Nanobody design against a type I restriction enzyme R protein domain

The target is the type I restriction enzyme R protein N-terminal domain-containing protein from Desulfobacterales.

Target sequence: MADEHHYVFGETEDFLTGEVLTDTHDERYRQKIARILVEEKGYAKEDVRPRLDLMAQAGENRRQLMVDFAVSVDGKTAMIIRYAPGSLITRHRPCIAAARLLEPYQVPFVVVTNGEDAQVLDVKTGKVIAEGLDSIPDKAALEELAGDAAFDPIDDKRREMESRIIYTYEAVGACNCDIC

Starting nanobody, numbered sequentially along the chain: QVQLVESGGGLVQPGGSLRLSCAASGSTLKVFFSGWYRQAPGKQRELVAHIVDDDFINYADSVKGRFTISRDNAKNTVYLQMNSLKPEDTAVYYCNEFRYDDDDDDDYDEEFEDSWGQGTQVTVSS

All structures and outcomes below are computed predictions, and none has been tested experimentally.

1. The first mutant is Phe33Gly/Phe56Ile/Phe112Leu/Asp114Asn. On the target, Phe33 rests against Arg164 and Thr168, Phe56 against Thr90 and Val172, and Phe112 against Arg158 and Met161, while Asp114 touches Met161 and pairs with Arg164. Predicted affinity falls, so the starting design remains the running best. No reliable binding position emerges. Losing aromatic surface and a salt bridge together is a plausible cause, but no single swap can be blamed.

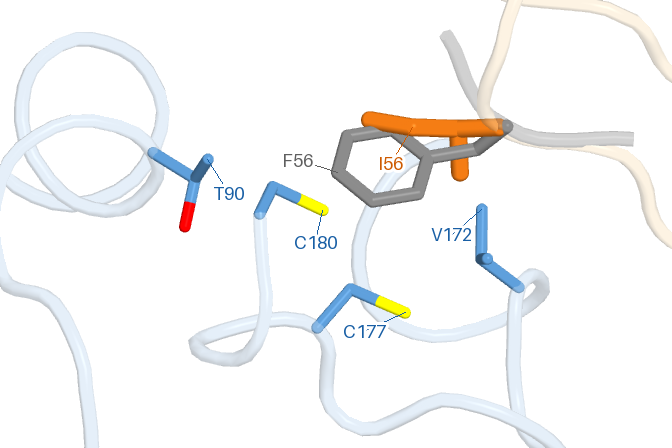
Phe56Ile near target Thr90 and Val172, with the old side chain gray, the new one orange and target residues blue. Throughout, dashed lines are the polar contacts of just the one model drawn; a bond that most other predictions lack is treated as absent in the text.

2. Val52Ala trims a CDR2 side chain lying against target Thr168 and Val172. The swap is predicted to be helpful and is carried forward. Ala52 and the nanobody's Phe56 now both contact target Tyr169, while Phe33 leaves target Arg164. The smaller side chain probably lets CDR2 settle against the tyrosine ring.

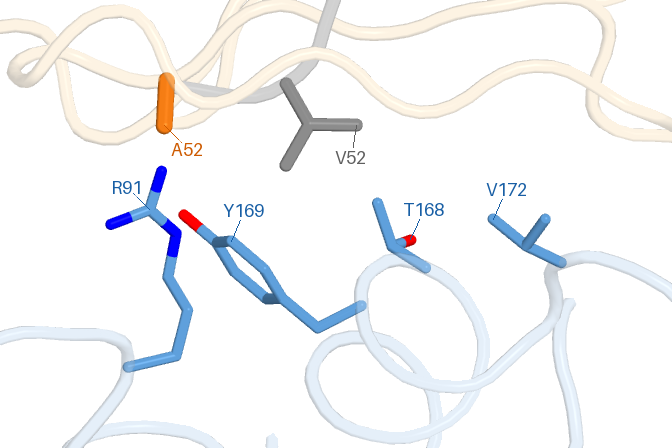
Val52Ala with target Arg91, Thr168, Tyr169 and Val172.

3. Next is Phe33Glu/Phe56Val/Asp104Ser/Tyr108Asp. Phe33 touches target Thr168, Phe56 touches target Tyr169, and Asp104 has no lasting partner. Tyr108 lies against target Arg93, Ile96, Thr125 and Gly126, with a main-chain hydrogen bond to Lys124. The calculation strongly disfavors this mutant, and it is dropped. Its placement on the target is uncertain, perhaps because charged groups replace two rings used for packing.

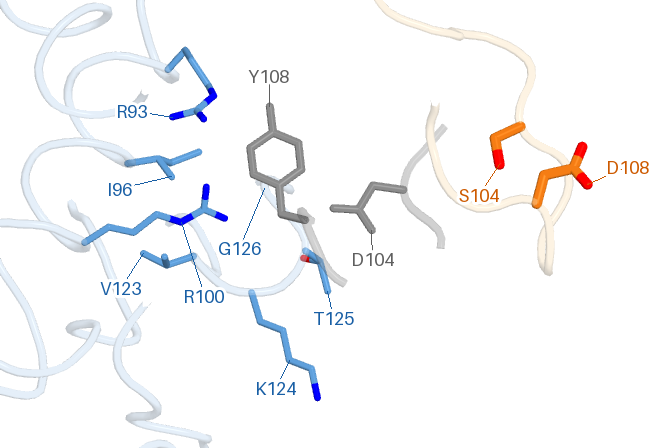
Tyr108Asp and Asp104Ser, with target Arg93, Ile96, Arg100 and Val123 through Gly126.

4. Asp54Glu lengthens an acidic CDR2 residue that has no consistent contact with the target. The mutant is a better predicted binder and becomes the running best. Glu54 finds no partner either. Elsewhere, Phe33 regains target Arg164, Leu47 reaches target Asn61 and Asp106 pairs with target Lys127, while His50 loses its packing against target Thr168. Any benefit seems indirect, and the contacts do not show how it arises.

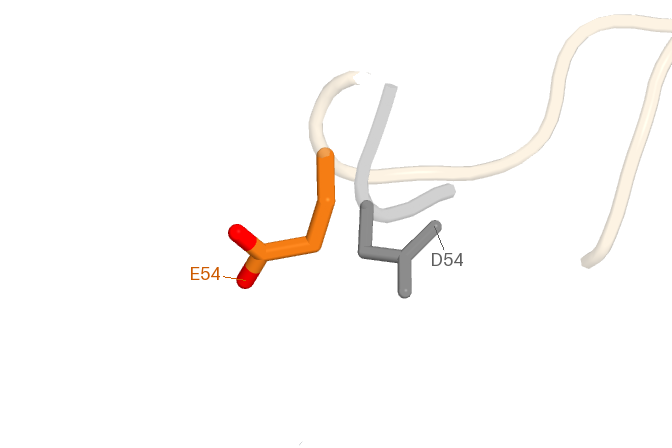
Asp54Glu, with no target residue near enough to be drawn.

5. Glu110Phe puts a ring in place of the CDR3 acid that forms salt bridges with target Arg93 and Arg158. Predicted affinity falls, and Glu110 stays. The nanobody docks differently, with Phe110 against target Lys157, Arg158 and Met161 and a backbone hydrogen bond to Lys157. Nonpolar contact apparently cannot make up for charge pairing at this basic patch.

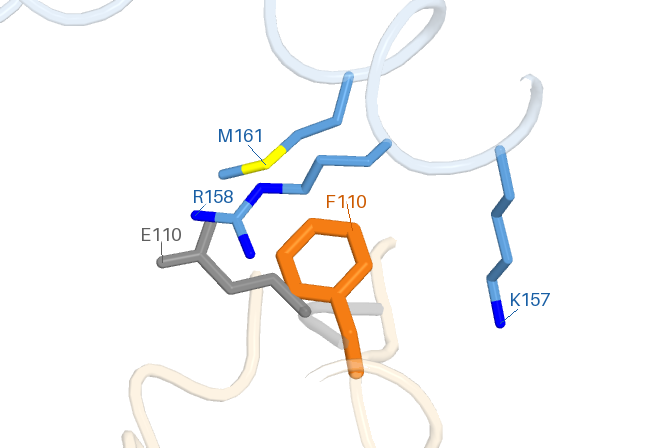
Glu110Phe beside target Lys157, Arg158 and Met161.

6. Asp53Phe/Asn58Met/Tyr108Gln/Phe112Glu spans CDR2 and CDR3. On the target, Asp53 grazes Tyr169, Asn58 contacts Tyr167 and Ala171, Tyr108 holds Lys124 and Thr125, and Phe112 leans on Arg158. This is expected to be a much weaker binder and is set aside. In a shifted pose, Phe53 meets Tyr169, Met58 keeps the same neighbors and Glu112 pairs with Arg93 and Arg158. Gln108 disengages, however, and Phe32 and Phe56 lose target Ile165 and Tyr169, respectively. The new salt bridges evidently do not offset the other changes.

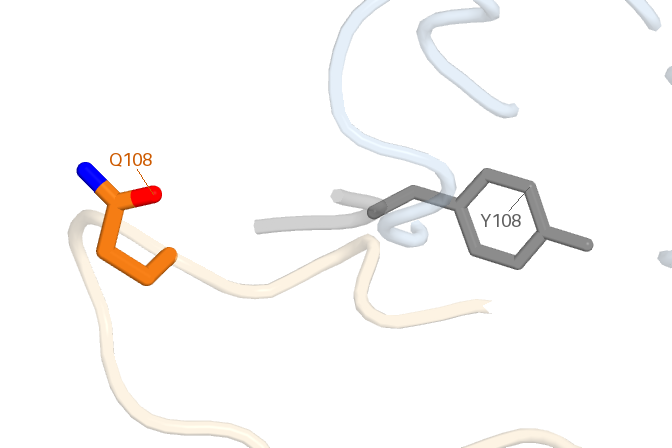
Tyr108Gln, with no target residue within drawing range.

7. In Ala52Ser/Asp107Ala/Phe112Tyr/Asp114Glu, the original residues contact target Tyr169 (Ala52), Lys124 (Asp107, faintly), Arg158 (Phe112), and Met161 and Arg164 (Asp114). The combination is predicted to be very harmful, so none of it is kept. Ser52 hydrogen-bonds to Tyr169, and Tyr112 to target Asp155 and the Arg158 backbone. Glu114 pairs with target Lys157 and Arg164 but leaves Met161 and sits near target Glu160. That like-charge approach may contribute, as may the loss of Glu110's bridge to target Arg93 and Asp106's to target Lys127.

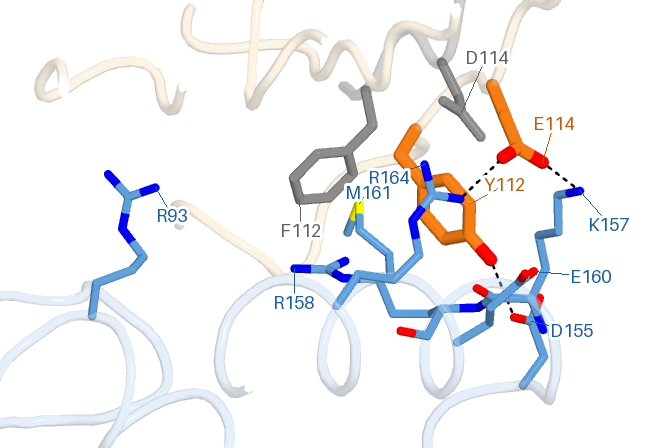
Phe112Tyr and Asp114Glu among target Arg93, Asp155, Lys157, Arg158, Glu160, Met161 and Arg164.

8. Asp53Asn removes the charge, while keeping the shape, of a residue that only brushes target Tyr169. Predicted affinity falls sharply, and the running best keeps Asp53. Asn53 makes no stable contact. Elsewhere, Arg45 gains a main-chain bond to target Glu60, Phe56 reaches target Val172 and Asp114 nears the like-charged target Glu160. These changes hardly explain so large a drop, though the aspartate might help shape CDR2.

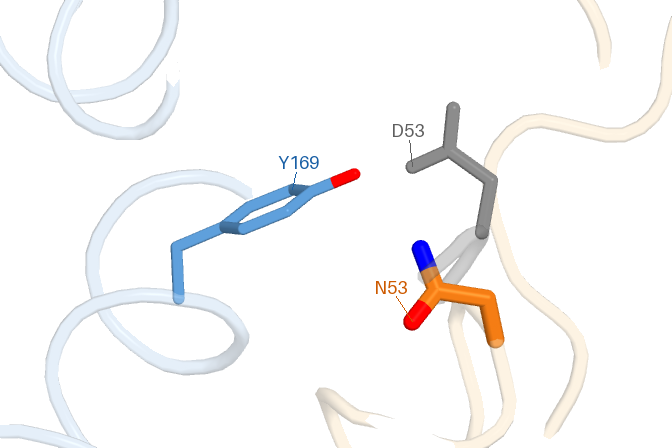
Asp53Asn next to target Tyr169.

9. Now take Asp53His/Phe56Leu/Phe98Leu/Asp114Ser. On the target, Asp53 skims Tyr169, Phe56 covers Thr90 and Tyr169, Phe98 sits on Met161 and Ile165, and Asp114 engages Met161 and Arg164. The result is a far poorer predicted binder, and it is discarded. The model cannot place it with confidence. Losing Asp53 was costly by itself, and giving up the Arg164 salt bridge may add to that.

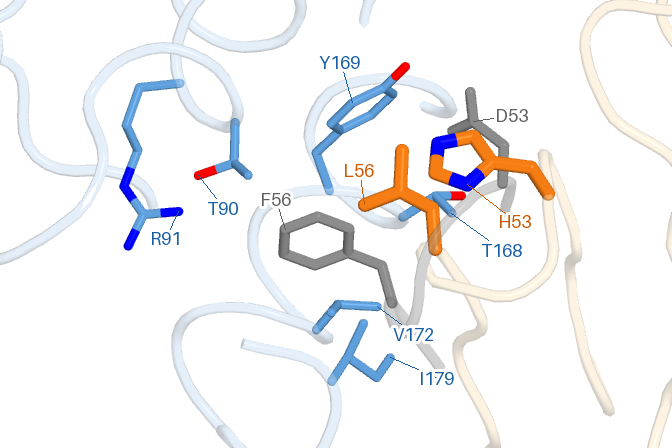
Phe56Leu and Asp53His, with target Thr90, Arg91, Thr168, Tyr169, Val172 and Ile179.

10. Ala52Ile/Asp53Leu/Phe56Leu/Tyr108Leu installs branched hydrophobic side chains. The three original CDR2 residues all border target Tyr169, Phe56 also touches target Thr90, and Tyr108 contacts target Lys124 and Thr125. The calculation disfavors the mutant, leaving the running best unchanged. CDR2 stays beside Tyr169, with Ile52 adding target Thr168, but the pose moves and Leu108 relocates to target Arg100, Asp152, Ile154 and Arg158. Leaving the Lys124 site could be part of the cost, along with losing Asp53.

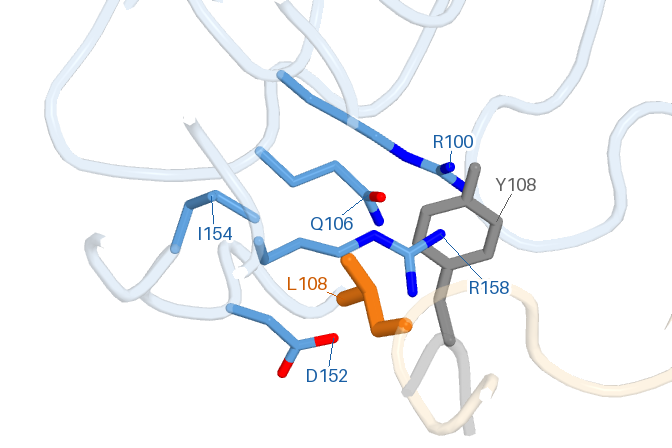
Tyr108Leu with target Arg100, Gln106, Asp152, Ile154 and Arg158.

11. Phe33Pro changes the CDR1 ring that lies across target Arg164, Ile165 and Thr168. It is predicted to be highly harmful and is not retained. The complex no longer has a well-defined arrangement. Proline covers much less of the target helix and also constrains the backbone, so either effect could be responsible.

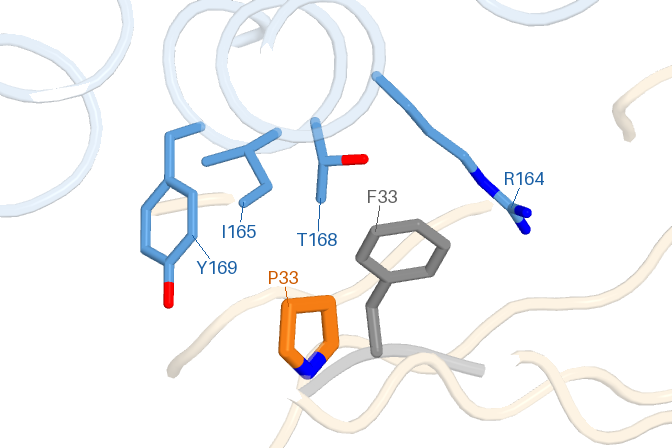
Phe33Pro facing target Arg164, Ile165, Thr168 and Tyr169.

12. This mutant is Ala52Ile/Asp101Glu/Tyr108Val/Glu110Val. On the target, Ala52 touches Tyr169, Tyr108 meets Lys124 and Thr125, and Glu110 bridges Arg93 and Arg158, while Asp101 has no regular partner. A weaker binder is expected, and the running best stands. The docking changes, with Ile52 adding target Thr168 and neither Glu101 nor Val108 holding a contact. Val110 lies against target Lys157, Arg158 and Met161, much as Phe110 did, which suggests that the missing acid again matters.

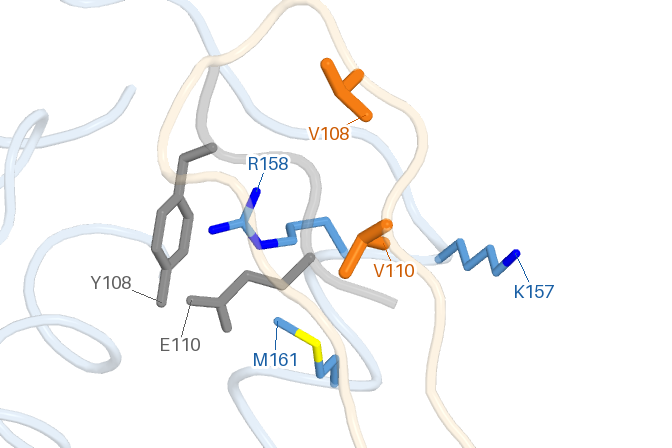
Glu110Val and Tyr108Val, with target Lys157, Arg158 and Met161.

13. Phe33Tyr/Phe98Glu/Asp107Ile/Tyr108Val alters two patches. Phe33 and Phe98 together cover target Met161, Arg164, Ile165 and Thr168, while Tyr108 contacts target Lys124 and Thr125 and Asp107 just reaches Lys124. Predicted affinity falls steeply, and the swaps are abandoned. No dependable pose is found. A carboxylate against methionine and isoleucine is a likely liability, although the mutant does not isolate it.

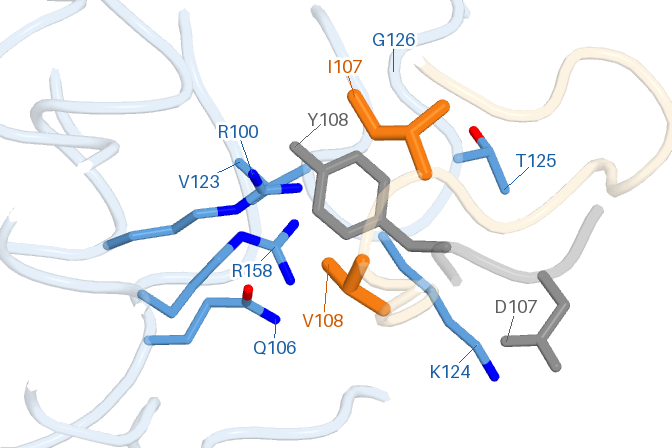
Tyr108Val and Asp107Ile, with target Arg100, Gln106, Val123 through Gly126, and Arg158.

14. Glu110Leu exchanges the partner of target Arg93 and Arg158 for a nonpolar residue of similar size. The mutant is a poorer predicted binder, so the glutamate remains. Leu110 contacts target Arg158 and Met161 and makes a backbone hydrogen bond to Lys157. As the pose slides, His50 loses its hydrogen bond to target Thr168. With phenylalanine and leucine each disfavored alone, lost charge is a likelier explanation than size.

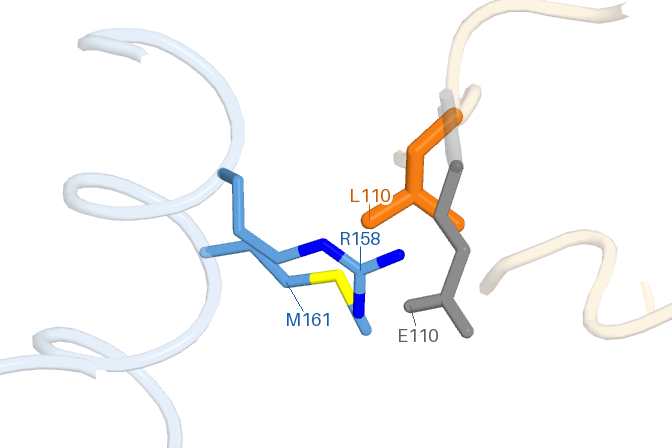
Glu110Leu beside target Arg158 and Met161.

15. Next comes Phe33His/Asn96Tyr/Phe98Val/Glu110Trp. On the target, Phe33 spans Arg164, Ile165 and Thr168, Asn96 hydrogen-bonds to Arg164, Phe98 contacts Met161 and Ile165, and Glu110 pairs with Arg93 and Arg158. The set is heavily disfavored by the calculation and goes no further. The nanobody has no convincing placement, probably because packing and polar anchors are disturbed at once.

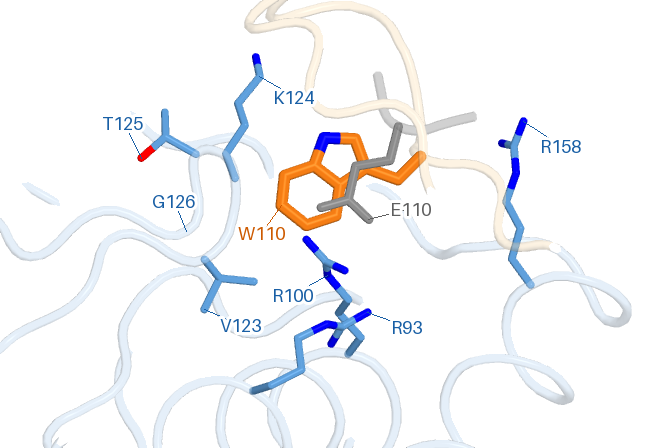
Glu110Trp with target Arg93, Arg100, Val123 through Gly126, and Arg158.

16. Phe33Leu keeps a hydrophobic side chain against target Arg164, Ile165 and Thr168 but removes the ring. It is expected to be a far weaker binder, and Phe33 is kept. Once more the binding position is unresolved. Leucine lacks proline's backbone constraint, so the two single swaps together suggest that this site needs the broad, flat surface of phenylalanine.

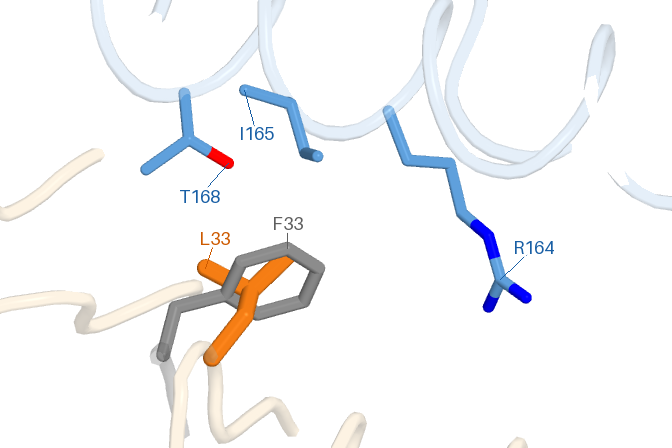
Phe33Leu facing target Arg164, Ile165 and Thr168.

17. Phe32Arg/Phe56Val/Phe98Ile/Phe112Tyr replaces four phenylalanines. On the target, Phe32 touches Arg93, Ile165 and Tyr169, Phe56 touches Thr90 and Tyr169, Phe98 touches Met161 and Ile165, and Phe112 touches Arg158. Predicted affinity rises sharply, and all four swaps are carried forward. Arg32 has no steady partner, Val56 keeps Tyr169, Ile98 keeps both neighbors and Tyr112 adds Met161. Phe33 trades target Arg164 for Tyr169, and framework Tyr37 and Arg45 gain target Ala58 and Glu60, while Asp106 and Glu110 lose their bridges to target Lys127 and Arg93.

Less bulk around Phe33 may let the nanobody seat better, but no single swap can take the credit. Phe56Val and Phe112Tyr both appeared in strongly disfavored mutants earlier, which shows how a combination can mask a tolerated change.

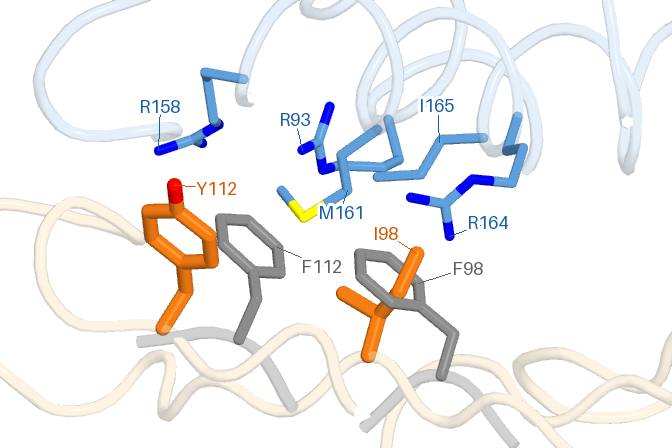
Phe112Tyr and Phe98Ile, with target Arg93, Arg158, Met161, Arg164 and Ile165.

The best design overall is Phe32Arg/Val52Ala/Asp54Glu/Phe56Val/Phe98Ile/Phe112Tyr, a much better predicted binder than the start, with a confidently modelled interface.

Final sequence: QVQLVESGGGLVQPGGSLRLSCAASGSTLKVRFSGWYRQAPGKQRELVAHIADEDVINYADSVKGRFTISRDNAKNTVYLQMNSLKPEDTAVYYCNEIRYDDDDDDDYDEEYEDSWGQGTQVTVSS

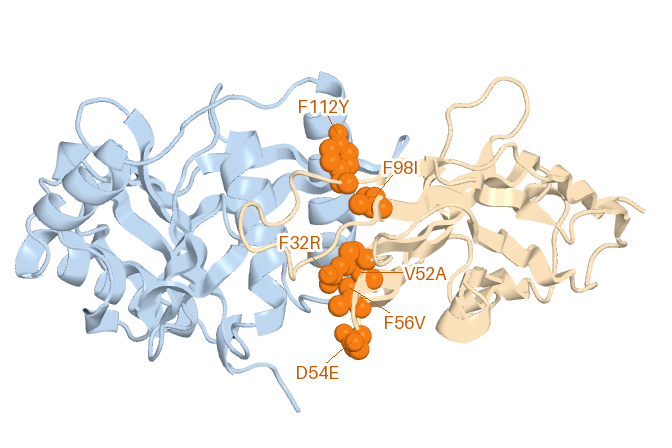
The whole final complex, with the target pale blue, the nanobody pale orange and side chains that differ from the start as orange spheres.

The predictions favor a binder that covers the target's helical face from Arg158 to Tyr169 with closely fitting, largely nonpolar side chains. Phe33, against target Ile165, Thr168 and Tyr169, is the clearest requirement, since every mutant replacing it lost a reliable pose. Nearby, alanine is preferred to valine at binder position 52, and Val56, Ile98 and Tyr112 work together with Arg32 without each being individually established.

Polar partners surround that core in the final model. Asn96 and Asp114 hold target Arg164, His50 bonds to target Thr168, and Tyr108 lies against target Ile96, Thr125 and Gly126 while its backbone bonds to Lys124. Framework residues engage target Ala58, Glu60 and Asn61. The target's basic cluster of Arg93, Arg100 and Arg158 favors an acid in CDR3, supplied by Glu110 in earlier designs and by Asp109 in the final pose.

The calculations also favor keeping Asp53 and using Glu54, although direct contacts explain neither preference. They argue against replacing Phe33, neutralizing Asp53, or trading the acid that faces the arginine cluster for a hydrophobic residue.